Fitting a minibinder to an Actinomycetes antitoxin

A glycine, the one amino acid with no side chain, sits beside an arginine in a helical stretch of our target, an antitoxin from Actinomycetes. The surrounding site mixes charged residues with alanines and larger hydrophobic side chains. Facing it is a helical minibinder of 88 residues.

Target sequence: MSRVRIDRQAAKKLGRGMGDRLSAIIDAIAASHGDKSVDEIEAELDRQMAVAGVTGGSWRGTAEAIAAGETVDLRAP

Starting binder: SRRELERALREVRRFVEEARRRVRRGLSREEIDELYATPRRLFSRFIRVYLRSRDRPGVRRLFELVRARANEAFDLADEAEERRERRR

Modelled complex:
């Protein structure tokens, strides 16, 4: 089950396909790196998001949520 | 493992081929939701496999091919969504 919630306004701006790409990356890193430090999680998020062509944004908050075992909320800028 | 990624590549290629045919027919909301859900689940699993095995030769290239096909599947799902919106 996905641990990612995408705000309706964010989904509208991103498009559904991009939202699902982001969710897939976050879910995978949560599964593989959830027991690691926030710094390690953020670094892997930065790397995988860059490879996926996602520009802009900060992934620190997402990394903190993953480390805490919390649901990740993606909100519009 | 490399074998897991090779199987994944075949699976997502097959999905994309089937999705292309389905999109031409005009899809229900539920069918469109499935077009998004399948590549999302597969791609997340494939990233996890990649992260466990990226030290092995050739794994990065296989992952890049899988990613390209998953992105294609997401694009087809977006196309299906756009077609449905126009028919309303």
């Amino acid at each position: 089950m996905s641990r990612v919630r995408i705000d309706r306004q964010a989904a509208k701006k991103l498009g559904r396909g991009m939202g699902d790409r982001l969710s897939a990356i976050i879910d995978a890193i949560a599964a593989s790196h959830g027991d690691k430090s926030v710094d390690e999680i953020e670094a892997e998020l930065d790397r995988q998001m860059a490879v996926a062509g996602v520009t802009g944004g900060s992934w620190r908050g997402t990394a903190e949520a993953i480390a805490a075992g919390e649901t990740v909320d993606l909100r519009a800028p | 493992s490399r074998r897991e990624l090779e199987r994944a590549l075949r699976e997502v290629r097959r999905f994309v081929e089937e999705a292309r045919r389905r999109v031409r027919r005009g899809l229900s909301r539920e069918e469109i939701d499935e077009l998004y859900a399948t590549p999302r689940r597969l791609f997340s699993r494939f990233i996890r496999v990649y992260l466990r095995s990226r030290d092995r030769p050739g794994v990065r290239r296989l992952f890049e091919l899988v990613r390209a096909r998953a992105n294609e599947a997401f694009d087809l799902a977006d196309e299906a969504e756009e077609r449905r919106e126009r028919r309303r």

Every structure and binding outcome here is a computational estimate, and none has been measured. A script chooses the replacements, all of them in the binder, and each variant is compared with the parent, the best design so far.

1. Is R67F/N71E an upgrade? Both positions lie in the binder's third helix, where R67 rests against the target's V51 and N71 against its R21. Prediction: no, a downgrade. The variant has no reliable placement on the target. Phenylalanine beside valine and glutamate beside arginine sound reasonable, but without a trustworthy structure the loss goes unexplained. The starting design remains the parent.

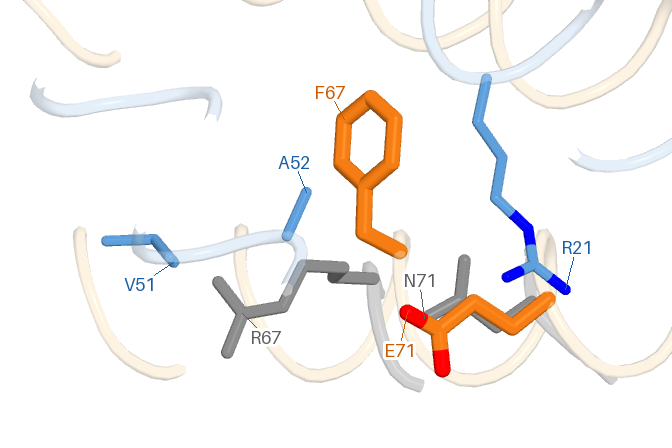
R67F/N71E overlaid on the parent's pose near target R21, V51 and A52, with old side chains gray, new ones orange and target residues blue. Here and below, any dashes link polar atoms that lie close in one sampled model; the discussion ignores those that don't recur across predictions.

2. Does D33L/R48V/D78E undermine what the parent does well? In the second helix, D33 forms a salt bridge with target R16, and R48 lies against target A28 and A31. In the third, D78 hydrogen-bonds to the backbone of that glycine, G17. Prediction: yes, it undermines it severely. No dependable pose emerges. Leucine cannot keep the salt bridge, but any of the three replacements could be responsible.

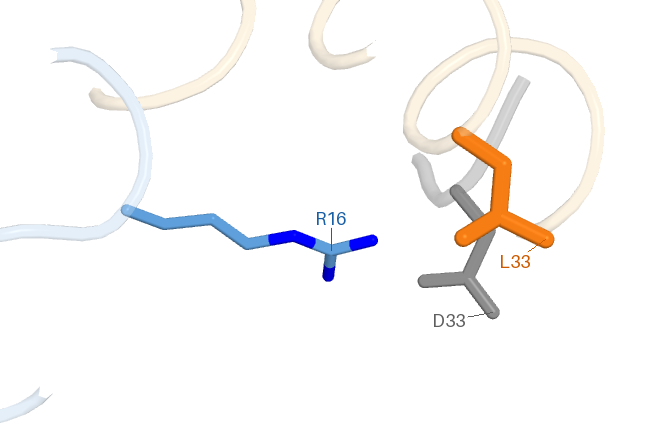
D33L overlaid on the parent's pose beside target R16.

3. Is Y36R/F74D/E81L likely to harm binding? The binder's Y36, in the second helix, covers target R16 and G17. From the third, F74 covers target G17, D20 and R21, while E81 only grazes R16. Prediction: yes, likely very harmful. The complex becomes uncertain. Two rings give way to charges, which may face repulsion from the target's R16 and D20.

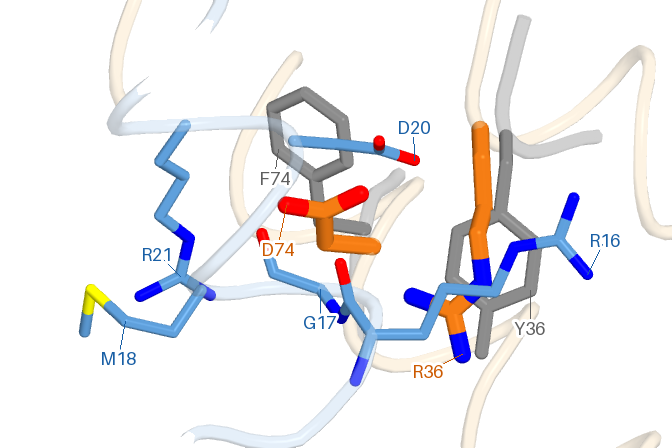
Y36R and F74D overlaid on the parent's pose around target R16, G17, D20 and R21.

4. Any binding penalty from D33Y/I47V? D33 pairs with the target's R16, and I47, farther along the second helix, nestles against target I25 and A28. Prediction: yes, a heavy penalty. The binder finds no convincing position. Losing a charge pair and trimming a hydrophobic contact are both possible causes, and this variant cannot separate them.

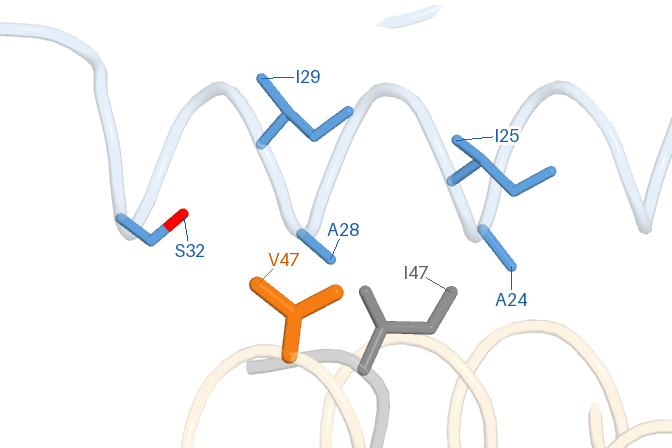
I47V overlaid on the parent's pose near target A24, I25, A28 and I29.

5. Is R67D harmful or helpful? The parent's arginine reaches across to the target's V51. Prediction: very harmful, apparently. The binding arrangement is left unresolved. Arginine has a long hydrocarbon stem that can lie against valine, whereas aspartate carries its charge close to the backbone, probably a poor match for a nonpolar neighbor.

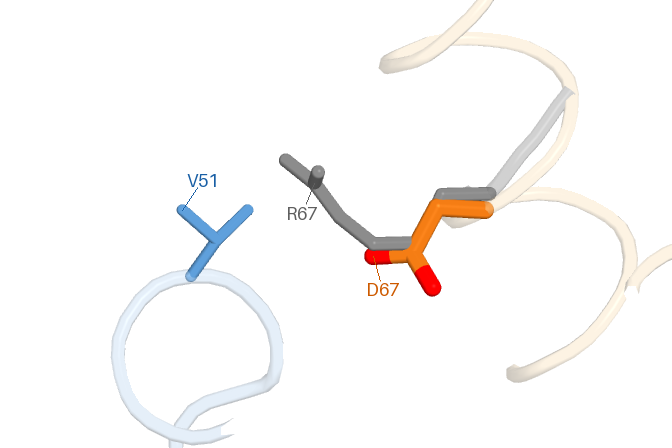
R67D overlaid on the parent's pose beside target V51.

6. Is D33W an upgrade? This replacement acts alone on the aspartate that pairs with target R16. Prediction: no, a steep downgrade. No credible complex results. Tryptophan can stack against arginine in other settings, but here the lost negative charge, the added bulk or both seem costly. The starting design is still the parent.

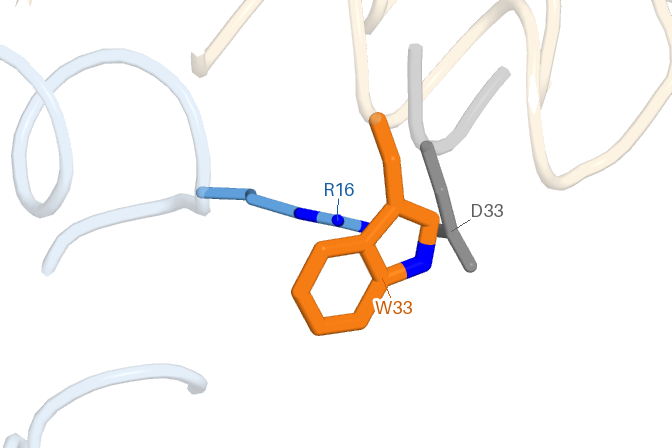
D33W overlaid on the parent's pose beside target R16.

7. Does F43L/R67Q/N71Q undermine the parent's hold? F43 sits in the second helix against target A24, while R67 touches target V51 and N71 touches R21. Prediction: no, it builds on it. L43 keeps the A24 contact, both glutamines hydrogen-bond to R21, and the binder's F63 now meets V51. Binder S44 loses its hydrogen bond to the A24 backbone, and D75 its salt bridge with R21. Neutral amides may suit the target's arginine, though the three replacements share the credit. This becomes the parent.

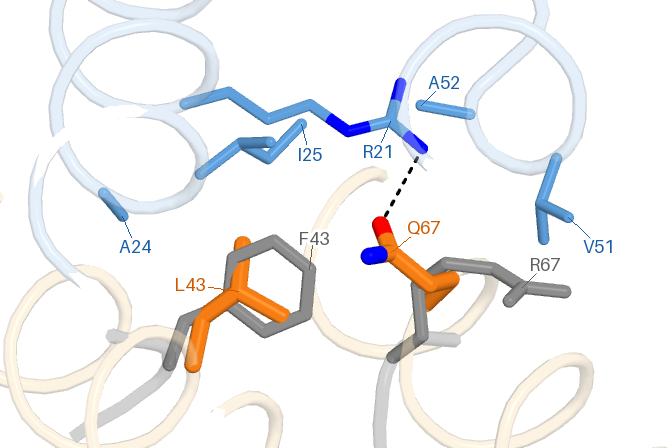
F43L and R67Q near target R21, A24, I25 and V51.

8. Is S44A/R48H likely to be harmful? Both residues belong to the second helix, with S44 against target A24 and R48 against A28 and A31. Prediction: yes, likely to do major harm. The model cannot place the binder with confidence. Histidine may lack arginine's reach across the alanines, but the effect of S44A is mixed in.

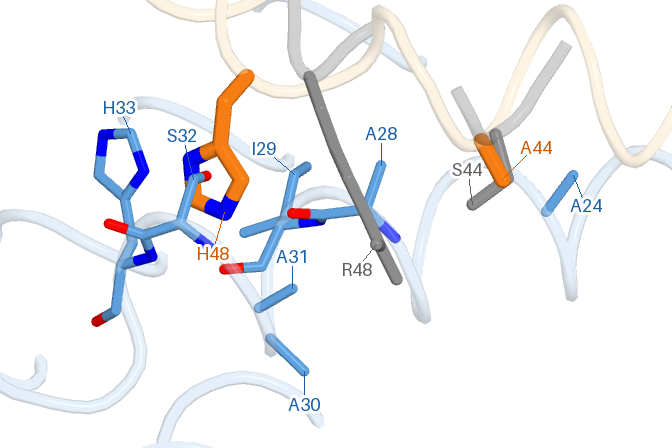
S44A/R48H overlaid on the parent's pose along target A24, A28, A31 and S32.

9. Any binding penalty from F74M? The phenylalanine lies over the target's G17, between D20 and R21. Prediction: yes, a large one. The pose is no longer dependable. Glycine leaves the helix backbone exposed, and a flat, rigid ring probably covers that surface better than flexible methionine does.

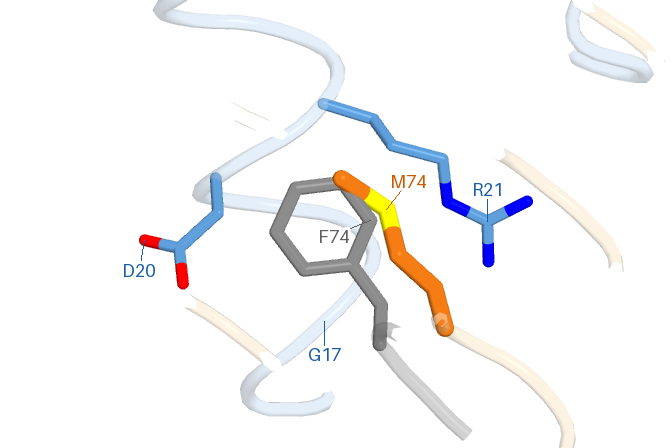
F74M beside target G17, D20 and R21.

10. Is S44G/I47T harmful or helpful? S44 touches the target's A24, and I47, one turn along, touches its I25 and A28. Prediction: helpful, apparently. G44 just brushes A24 and A28, T47 keeps the A28 contact, and the binder's L51 gains a contact with target I29. Smaller side chains may let the helices settle together, although neither replacement is tested alone. Both pass into the new parent.

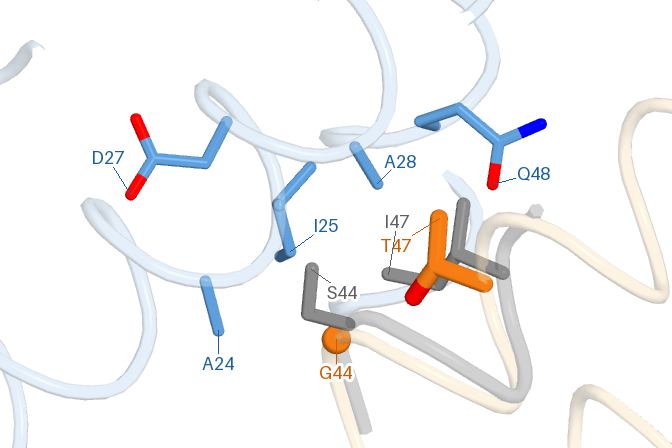
S44G/I47T facing target A24, I25, D27 and A28.

11. Is L51N an upgrade? Near the end of the second helix, L51 fits among the target's A28, I29, E44 and Q48. Prediction: no, a downgrade. Asparagine hydrogen-bonds to target S32, Q48 and the A28 backbone, and binder Y50 gains a hydrogen bond to target R47. The I29 contact disappears, however. The new bonds probably do not repay the loss of hydrophobic burial, since polar groups must give up water to make them. Leucine stays.

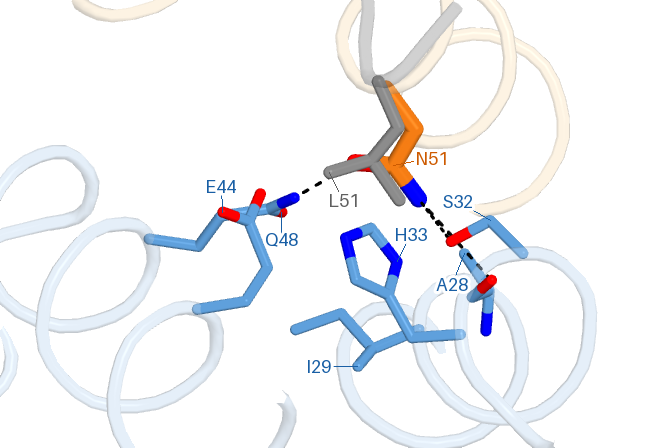
L51N among target A28, I29, S32, E44 and Q48.

12. Does F74K undermine what the parent does well? F74 still spans the target's G17, D20 and R21. Prediction: yes, it undermines it badly. No trustworthy pose is found. Lysine could in principle pair with D20, but it offers no flat face and brings a positive charge near R21.

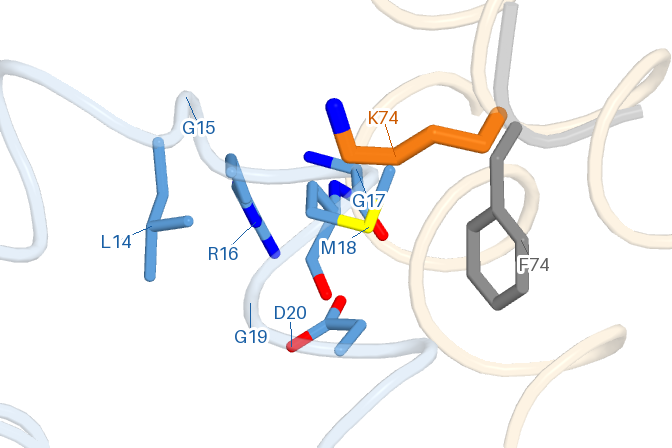
F74K overlaid on the parent's pose near target R16, G17 and D20.

13. Is F74L likely to harm binding? Leucine takes the place of the same ring over target G17, D20 and R21. Prediction: yes, likely very harmful. The binder's position is again in doubt. With methionine and leucine both falling short, hydrophobicity alone seems insufficient, and the ring's shape probably matters.

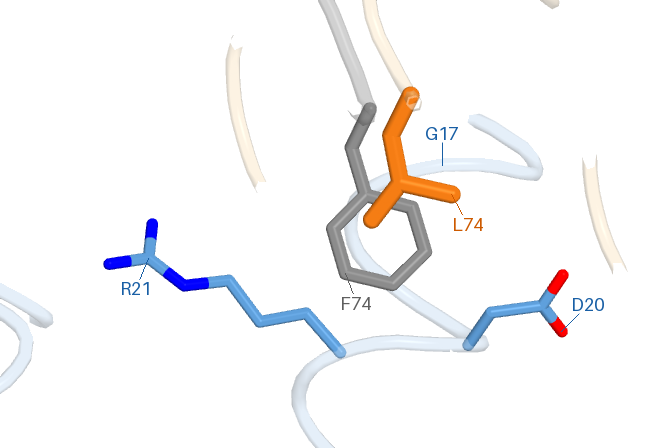
F74L next to target G17, D20 and R21.

14. Any binding penalty from Y36W/F74M? These positions flank the target's G17, with Y36 also touching R16 and F74 touching D20 and R21. Prediction: yes, a severe penalty. The complex remains poorly defined. F74M was already costly alone in an earlier parent, so we learn only that tryptophan at 36 does not rescue it.

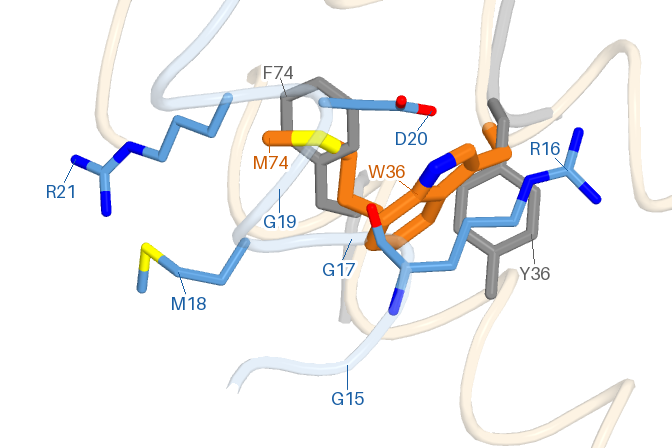
Y36W/F74M overlaid on the parent's pose around target R16, G17, D20 and R21.

15. Is Q71S harmful or helpful? The binder's Q71 both leans on target R21 and hydrogen-bonds to it. Prediction: helpful, apparently. Serine keeps the hydrogen bond and gives up the broader contact. A shorter side chain might leave the arginine more room, but the contacts do not clearly explain the gain. S71 joins the parent.

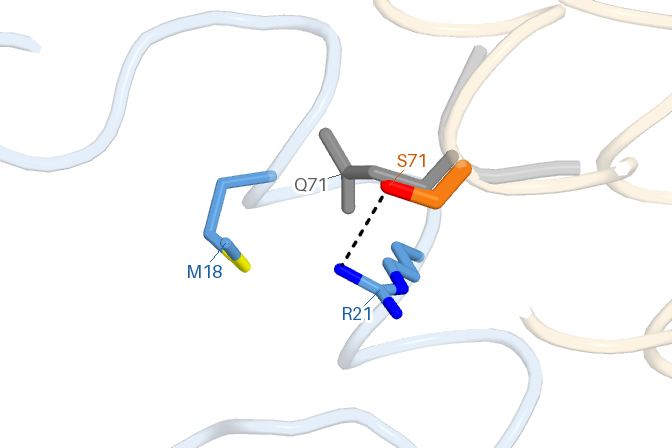
Q71S near target M18 and R21.

16. Is F63Y/E81L an upgrade? Both are in the third helix, where F63 rests on target V51 and E81 now forms a salt bridge with target R16. Prediction: yes, an upgrade. Y63 keeps the V51 contact and adds a hydrogen bond to target Q48, while L81 makes no lasting contact. The added hydroxyl is a plausible source of the gain, though it is not isolated. Both replacements are carried forward.

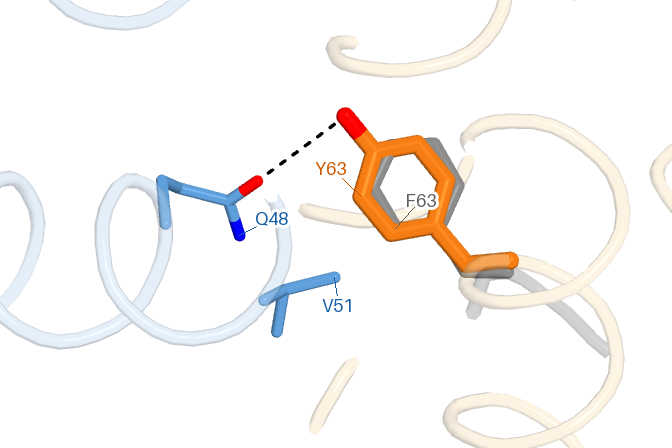
F63Y beside target Q48 and V51.

17. Does D33E/Y36W/R40Y undermine the parent's hold? Along the second helix, D33 pairs with target R16, Y36 covers R16 and G17, and R40 forms a salt bridge with target D20 and a hydrogen bond to S2. Prediction: yes, it weakens it greatly. No firm pose survives. Glutamate preserves the charge at 33, but tyrosine cannot replace the R40 salt bridge, and two bigger rings may crowd the site. The cause cannot be pinned on one replacement.

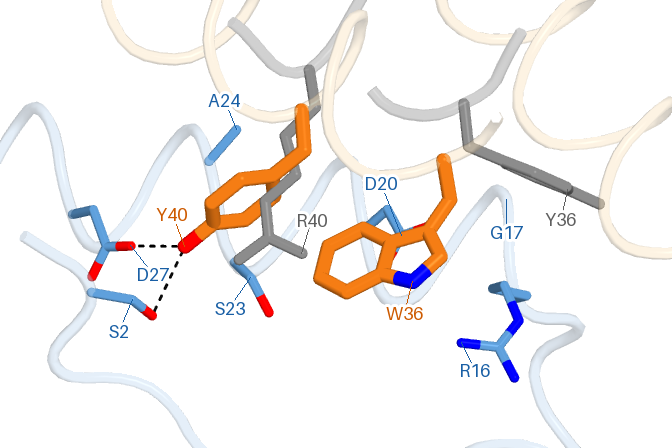
Y36W and R40Y near target S2, R16, G17 and D20.

18. Is Q67W/F74H/D78K likely to be harmful? In the third helix, Q67 hydrogen-bonds to target R21 and touches V51, F74 covers the patch around G17, and D78 bonds to the G17 backbone. Prediction: yes, likely very harmful. The placement is unreliable. Histidine is smaller and more polar than phenylalanine, and the other two replacements probably disrupt hydrogen bonds, so all three are suspects.

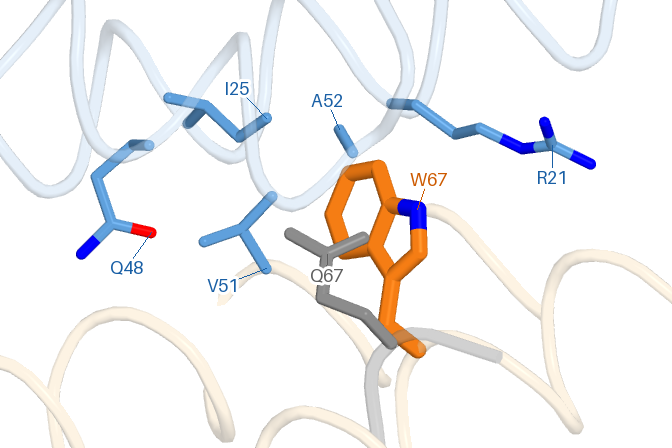
Q67W near target R21, I25, Q48 and V51.

19. Any binding penalty from G44A/E79R? G44 lightly brushes the target's A24 and A28, and E79, in the third helix, has no consistent target contact. Prediction: yes, a penalty. A44 presses on A24, and R79 makes no lasting contact either. Binder L51 gains a contact with target Q48, but Y63 loses its hydrogen bond to that residue. Even a methyl group may shift the helices, although the charge reversal could also contribute. The parent stands.

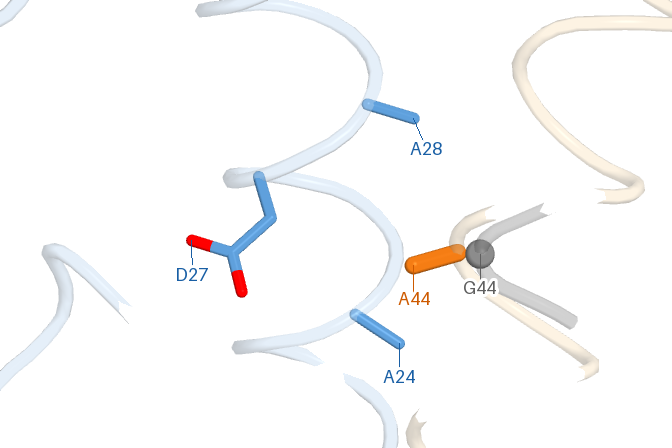
G44A facing target A24, D27 and A28.

The best design is variant 16, which differs from the start by F43L/S44G/I47T/F63Y/R67Q/N71S/E81L. It is predicted to bind far better than the starting design, with a confidently modelled interface.

Final binder: SRRELERALREVRRFVEEARRRVRRGLSREEIDELYATPRRLLGRFTRVYLRSRDRPGVRRLYELVQARASEAFDLADEALERRERRR

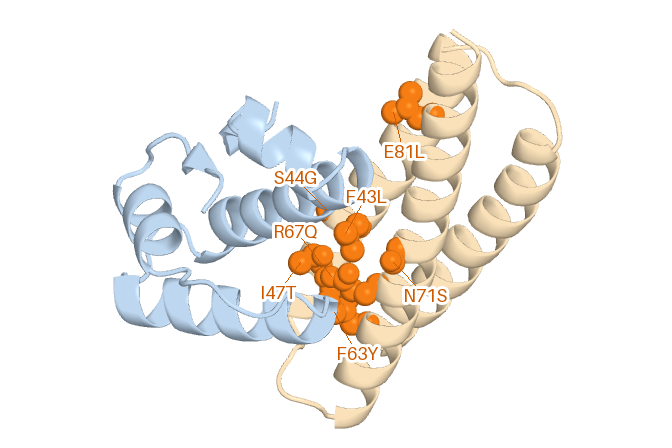
The final complex, with the target pale blue, the binder pale orange and side chains that differ from the start shown as orange spheres.

So what does this target want? Around its G17, the predictions favor phenylalanine at binder position 74, where methionine, leucine and lysine each bring a large loss. They also favor aspartate at 33, opposite target R16. Binder Y36, R40 and D78 complete this patch with a ring, a salt bridge and a backbone hydrogen bond, though they are only ever replaced in combination.

Along the target's A24 and A28, the favored design has leucine at 43, glycine at 44 and threonine at 47, and keeps arginine at 48. Position 51 does better with leucine against target I29 than with hydrogen-bonding asparagine, and binder R54 pairs with target E44. Toward the target's R21, Q48 and V51, the predictions favor uncharged polar residues: tyrosine at 63, glutamine at 67 and serine at 71, although the serine's hydrogen bond does not persist in the final model.

The predictions argue against removing the ring at 74, putting tryptophan at 33 or aspartate at 67, and trading the hydrophobic contact at 51 for extra hydrogen bonds.